Mutating a nanobody against a DUF7684 protein

The starting design was a 126-residue nanobody modelled against a DUF7684 domain-containing protein from Burkholderiales, possibly just one domain of it. Its CDR2 and CDR3 loops gripped an acidic helix, CDR3 continued along a neighboring strand, and framework residues covered a hydrophobic patch. Every structure and binding effect described here was computed, not measured.

Target sequence: MSYSGKIVLFSASGYRPERDDVFLRDLLAARIELFCAVGVDAEKWEDALDWICIGEDELGEYVIVTTAHKDESLAEVVAFAEAFETRVPHSVQVVHR

Starting nanobody: QVQLQESGGGLVQAGGSLTLSCAVSGLTFDNALMGWFRQAPGKEREFVAAISMTTGSRYYTDSVKGRFTISRDNAKNTVFLQMNSLKPEDTAVYYCAARAKVYYGGYSRYEPNLYWGQGTQVTVSS

Folding the sequences together gives this model.
Amino acid sequence: MSYSGKIVLFSASGYRPERDDVFLRDLLAARIELFCAVGVDAEKWEDALDWICIGEDELGEYVIVTTAHKDESLAEVVAFAEAFETRVPHSVQVVHR
Amino acid sequence: QVQLQESGGGLVQAGGSLTLSCAVSGLTFDNALMGWFRQAPGKEREFVAAISMTTGSRYYTDSVKGRFTISRDNAKNTVFLQMNSLKPEDTAVYYCAARAKVYYGGYSRYEPNLYWGQGTQVTVSS
């Protein structure tokens, strides 16, 4: 699956490393620029991608901007991501987990 | 000014144990992602372990799982690395690192910069 450089992750059931770490590593491999987590475990999703970036890509040589949105709706987070300035333009892609 | 001060390094026999400490000031400890990295002679610095202060999640590189434990004492703004069953390949300078999380009303974000300690030497003899 091809990933946009701007990902909004809507988490319905929470972060589960055994299910989700492959997906997060795929985002790093795709060199996305922005990851916004909303829903269940938003801060755990943020932490997980952040440590994958630092721990598995040689001192965070490539760093994805990660955010956690505990008190915002999906629509608000999409608007936030659309407005976020990245190095190159990206459309926002919503991923449901 | 953010300051990270490591201590607890030294010389130890293979199979032995050490506890490293990292005292932190100048950032909001309760919002940090804290970790340990190490650098062996002639090698690049590598991730060892991390703990999120906001979620309590702990992360370990595969080579230390089951042997190393990261923990914290929030009252002392201190992170620990308990290193058991040490091997000669664990010999390295160990660095404490931190990443601050900032809250912006409706969301949070980790700042991009890592803060680093000065390092403490761990030498494991065979």

Numbering is sequential along each chain rather than following an antibody scheme. Residues belong to the nanobody unless labelled as the target's. R99 and K101 formed salt bridges with the acidic helix, S108 bonded backbone to backbone with target A68, and F37 and F47 covered target I54 and W51, respectively. Each variant was built on and compared with the baseline, the best design up to that point.

The first mutation, S52->M, replaced a CDR2 serine that hydrogen-bonded to target D47. The variant was predicted to engage the target less strongly than the baseline. Methionine lay against target D47 and W51 without that bond, and K101 lost its salt bridge to target E43. A small hydroxyl probably suited this acidic spot better than hydrophobic bulk.

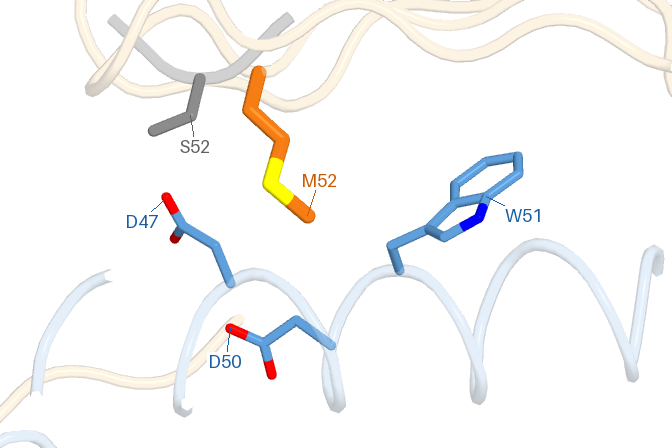
S52->M beside target D47, D50 and W51, with the old side chain gray, the new one orange and target residues blue. Each close-up shows one of several predicted models, with close polar atoms joined by dashes; the text counts only contacts that most of the models share.

S108->V changed the CDR3 serine that bonded to target E46 and to the backbone of target A68. The computed verdict was a probable loss in affinity. Valine kept the backbone bond and touched target E43, but had no hydroxyl for target E46, which likely mattered more.

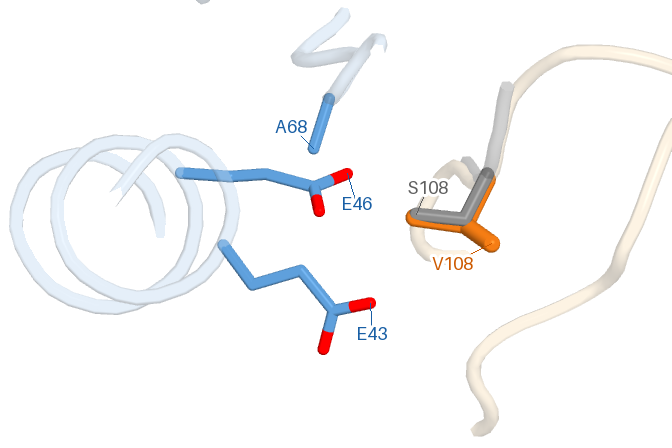
S108->V with target E43, E46 and A68.

Y59->N + R99->N replaced a CDR2 tyrosine resting on target W51 and the CDR3 arginine that paired with target D50 and touched target I54. The pair sharply reduced predicted binding, and no reliable pose emerged. Asparagine lacks arginine's charge and reach and tyrosine's ring, so either mutation could have been responsible.

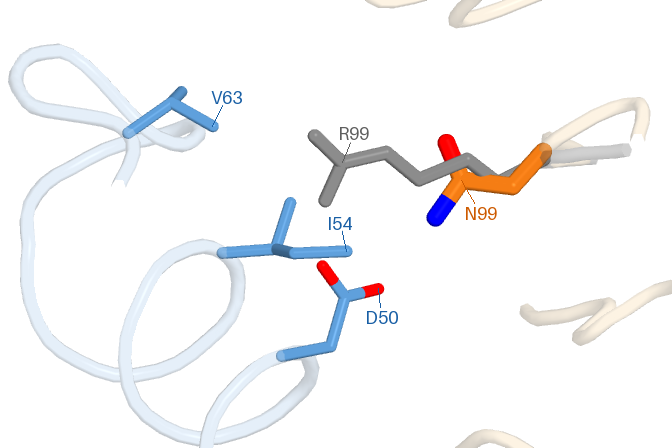
R99->N, laid onto the earlier design's pose, with target D50, I54 and V63.

G106->K + L114->S altered two CDR3 positions: a glycine that grazed target residues A68 through E72, and a leucine lying against target I54. This variant was predicted to engage the target more strongly and became the baseline. K106 reached target E72, S114 still touched target I54, and the framework's contacts shifted away from target L59. A positive side chain near a glutamate plausibly helped, though the two mutations could not be separated.

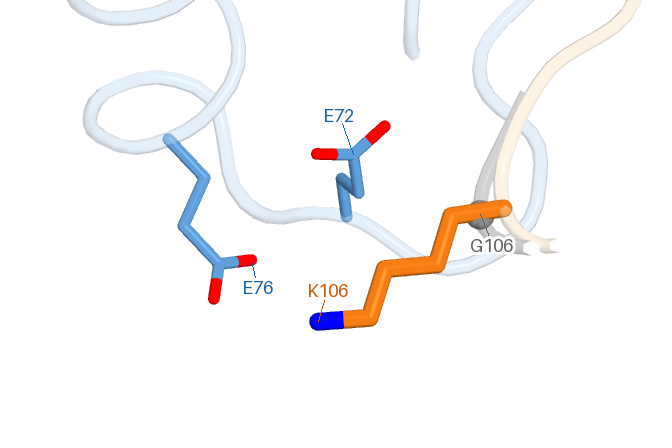
G106->K with target E72 and E76.

R58->I changed a CDR2 residue with no lasting target contact. The prediction was a probable gain in affinity, and the mutation was carried forward. Isoleucine made no lasting contact either, and T54 lost a hydrogen bond to target E43, so the contacts did not explain the gain.

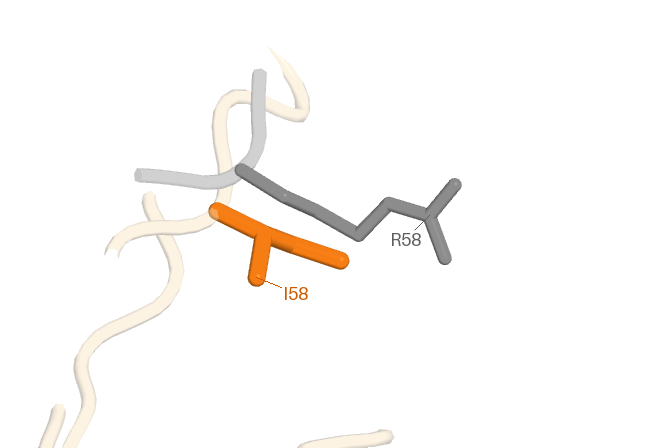
R58->I, with no target residue close enough to be drawn.

N113->R changed a CDR3 residue that also lacked a steady contact. It greatly reduced modelled binding. Arginine only brushed target D57, while F37 lost contact with target G55 and Y103 no longer lay against target E43. The long side chain may have unsettled the loop without earning a salt bridge.

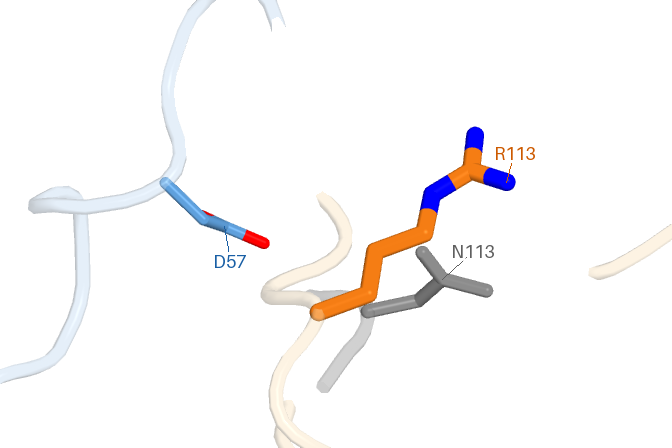
N113->R with target D57.

R99->Q + Y103->F replaced the arginine paired with target D50 and a CDR3 tyrosine hydrogen-bonded to target E43. The variant was predicted to bind far less strongly than the baseline and could not be placed with confidence. Both mutations removed a partner for a target carboxylate, and either may have been costly.

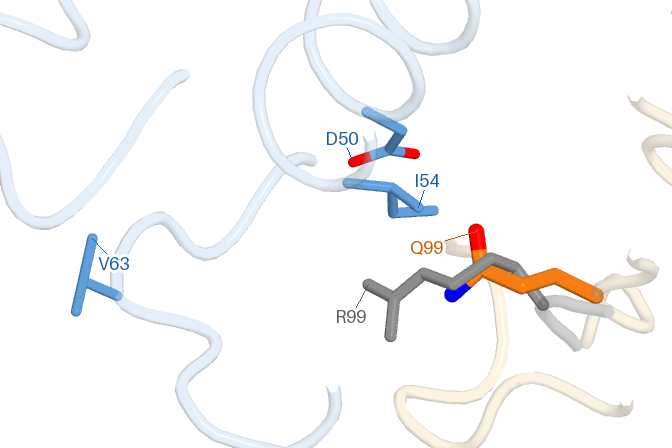
R99->Q with target D50, I54 and V63.

S114->G removed a side chain that by now only skimmed target I54. The calculation pointed to a large loss in affinity. Glycine made no steady contact, and W116 moved against target L59. So faint a contact hardly explained the loss; added flexibility at the base of CDR3 was one possibility.

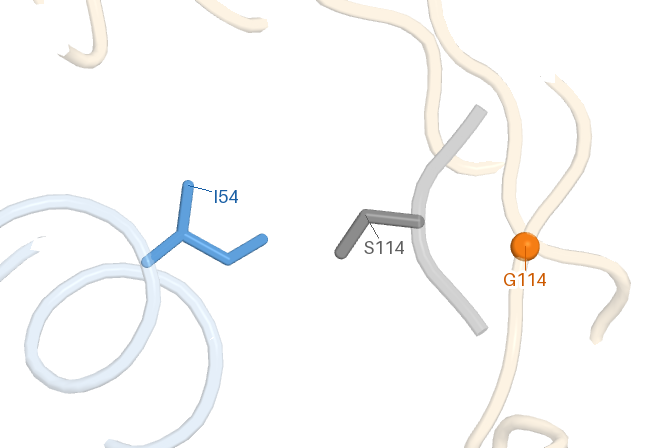
S114->G with target I54.

K106->H + Y110->F changed the lysine against target E72 and a CDR3 tyrosine that lay over target E46, D47 and D50, bonding to target D47 and the backbone of target T66. Together they boosted predicted binding and became the baseline. H106 stayed against target E72 and added a backbone bond with target K70, while F110 kept the ring contacts but lost both hydrogen bonds. Elsewhere, T54 regained its bond to target E43. The new backbone pairing may have anchored the loop, but neither mutation was tested alone.

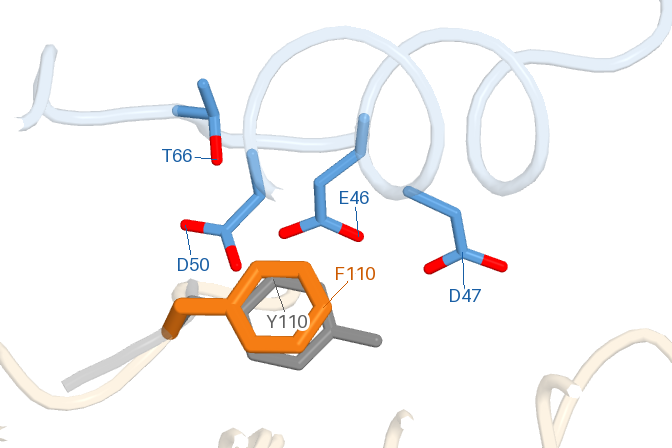
Y110->F with target E46, D47, D50 and T66.

S108->A removed the hydroxyl bonded to target E46. The variant was expected to engage the target much less strongly than the baseline. The backbone bond with target A68 survived, but R109 lost its own backbone bond to target E46. As with valine, the missing hydroxyl was the likely cause.

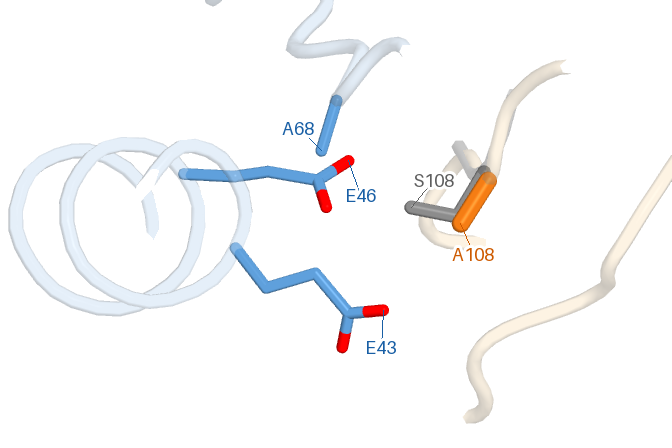
S108->A with target E43, E46 and A68.

S108->Y + R109->Y replaced that serine and the adjacent arginine, which lay across target V65, T67 and F84. The prediction was a steep loss in affinity, with no dependable pose. Two bulky rings may have crowded the place where CDR3 met the strand.

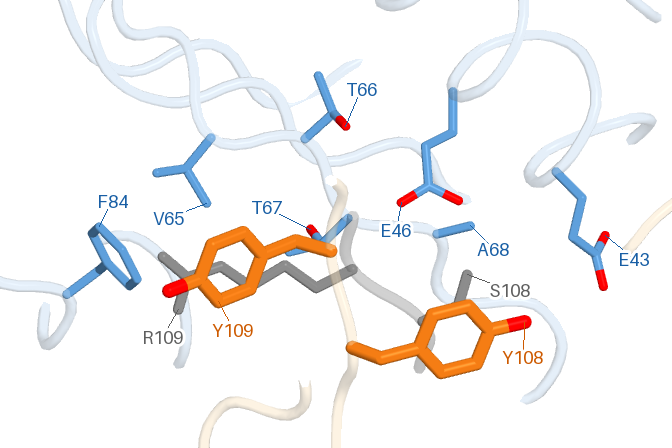
S108->Y + R109->Y with target E46, V65, T67, A68 and F84.

G35->S + S114->L changed a CDR1 glycine in faint contact with target W51 and restored the original leucine in place of the serine near target I54. The pair sharply reduced computed binding and left the pose uncertain. The starting design had docked with L114, so crowding of target W51 by S35 was a plausible but unproven cause.

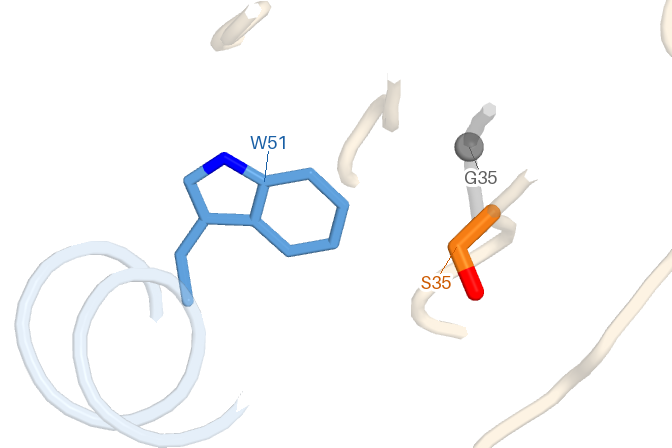
G35->S with target W51.

Y107->H + S114->E replaced a CDR3 ring resting on target T67, H69 and F80, along with the serine near target I54. This variant was predicted to bind far more weakly, and no trustworthy pose was found. Histidine offered a smaller, more polar ring, and glutamate brought negative charge toward an acidic surface; either could have hurt.

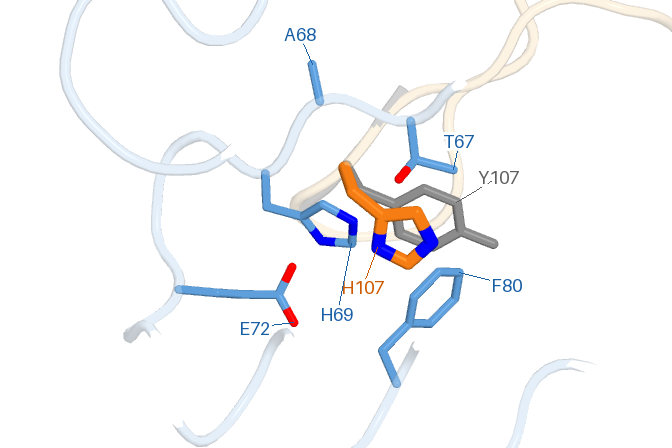
Y107->H with target T67, H69 and F80.

L33->G + Y107->P changed a CDR1 leucine lying against target D47 and W51, plus the same tyrosine. The modelled result was a large loss in affinity, without a settled pose. Both mutations removed contact surface, and proline may also have distorted the loop.

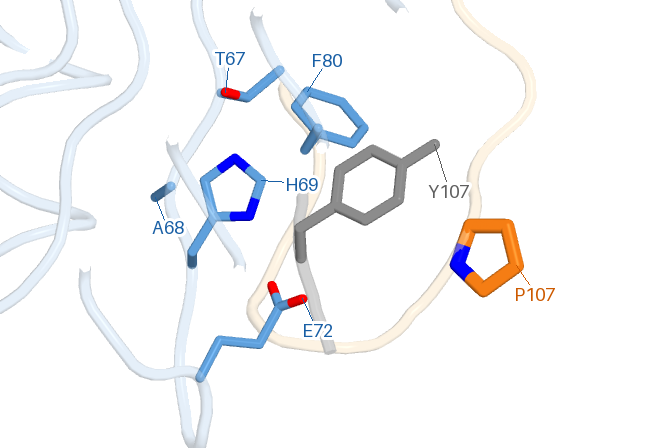
Y107->P, laid onto the earlier design's pose, with target T67, H69 and F80.

A97->K replaced a small residue at the start of CDR3 that touched target W51. It greatly reduced predicted binding. Lysine contacted target I54 instead, and framework E44 came close to the like-charged target E58. A long, charged side chain probably fitted this hydrophobic spot poorly and shifted the nanobody.

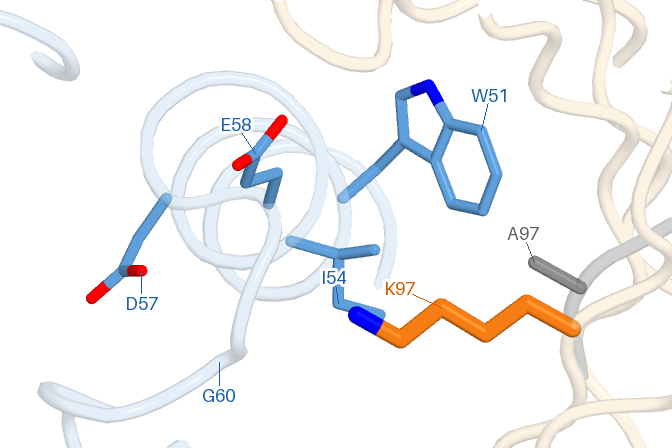
A97->K with target W51, I54 and E58.

Y107->F removed the hydroxyl from the ring on target T67, H69 and F80. The variant was predicted to engage the target about as strongly as the baseline, which was retained. Phenylalanine kept the same contacts, suggesting that the ring did the work.

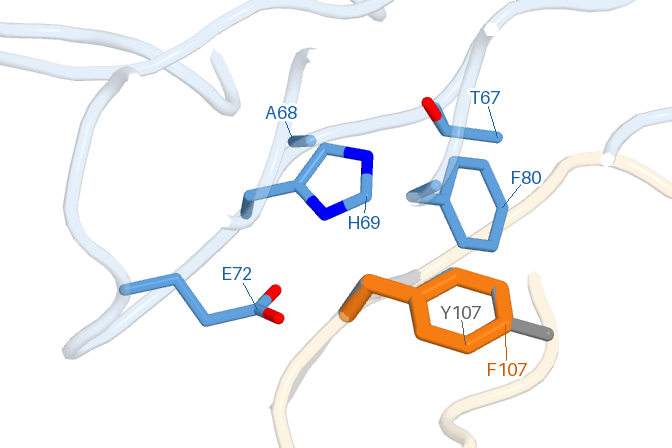
Y107->F with target T67, H69 and F80.

Y103->G removed the tyrosine that lay against and bonded to target E43. The prediction was a large drop in affinity. Glycine made no lasting contact, and T54 also lost its bond to target E43. The tyrosine likely secured this end of the helix.

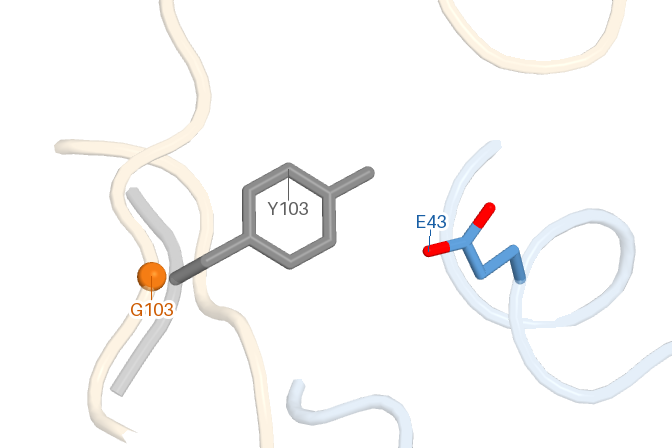
Y103->G with target E43.

L33->I + R99->P changed the leucine on target D47 and W51 and the arginine paired with target D50. The pair sharply reduced modelled binding, leaving no credible pose. Every variant lacking R99 had fared this way, which implicated its salt bridge, although each carried a second mutation.

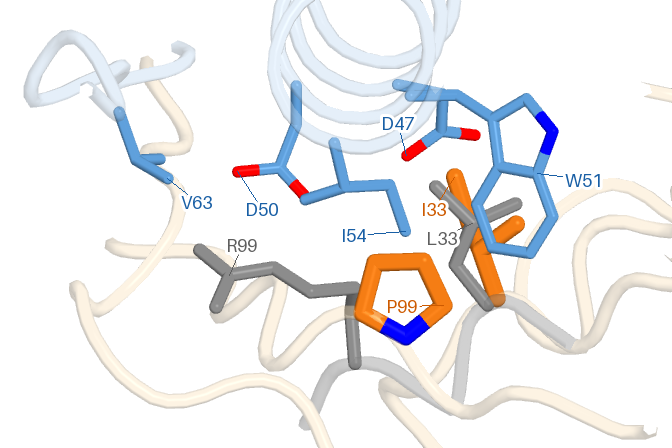
L33->I + R99->P, laid onto the earlier design's pose, with target D47, D50, W51 and I54.

S114->N enlarged the serine that skimmed target I54. The variant was predicted to engage the target much less strongly than the baseline. Asparagine only grazed target I54 and D57, E44 approached target E58, and R99 lost contact with target W51. Since glycine had also fared badly, serine may have set the loop's position in a way its own contacts did not reveal.

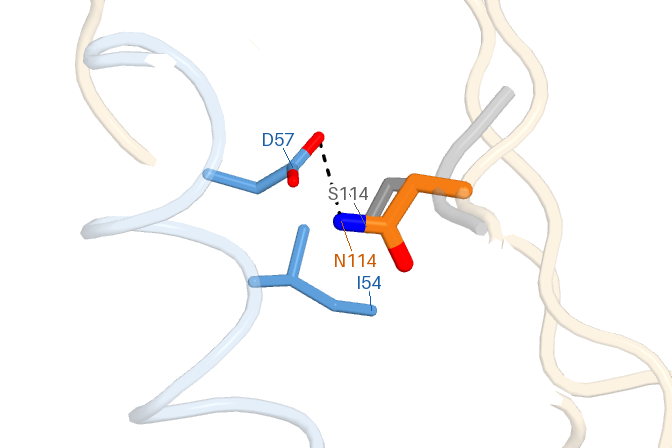
S114->N with target I54 and D57.

The best design overall was the one produced by K106->H + Y110->F. Relative to the start it carried R58->I + G106->H + Y110->F + L114->S, and it had a confidently modelled interface and far better predicted binding.

Final nanobody: QVQLQESGGGLVQAGGSLTLSCAVSGLTFDNALMGWFRQAPGKEREFVAAISMTTGSIYYTDSVKGRFTISRDNAKNTVFLQMNSLKPEDTAVYYCAARAKVYYGHYSRFEPNSYWGQGTQVTVSS

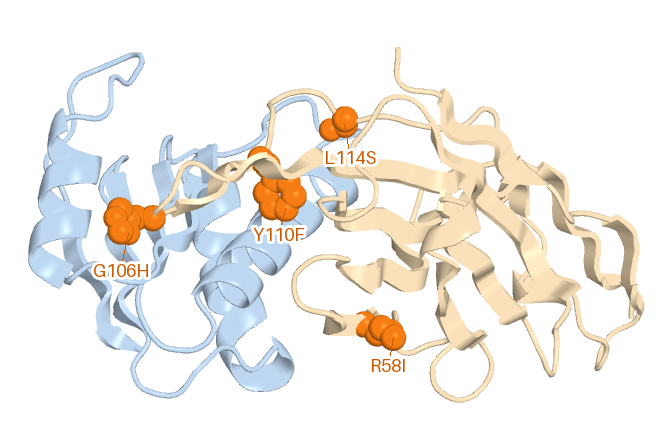
The whole final complex, with the target pale blue, the nanobody pale orange and the side chains that differ from the start as orange spheres.

The predictions favored a binder that met the target's acidic E43, E46, D47 and D50 with long positive side chains at 99 and 101, small hydroxyls at 52 and 108, and tyrosine at 103. Around target W51 and I54, the best design kept hydrophobic L33, F37 and F47, with small residues at 35 and 97. Along the strand and adjoining loop, it paired the backbones of 106 and 108 with target K70 and A68. Tyrosine or phenylalanine served at 107, against target F80, and phenylalanine at 110 covered the acidic helix. I58 and S114 were favored for reasons the contacts left unclear. The predictions argued against removing the partners of the target's carboxylates, adding bulk at 52 or 108, and introducing positive charge at 97 or 113, where it formed no salt bridge despite the acidic target.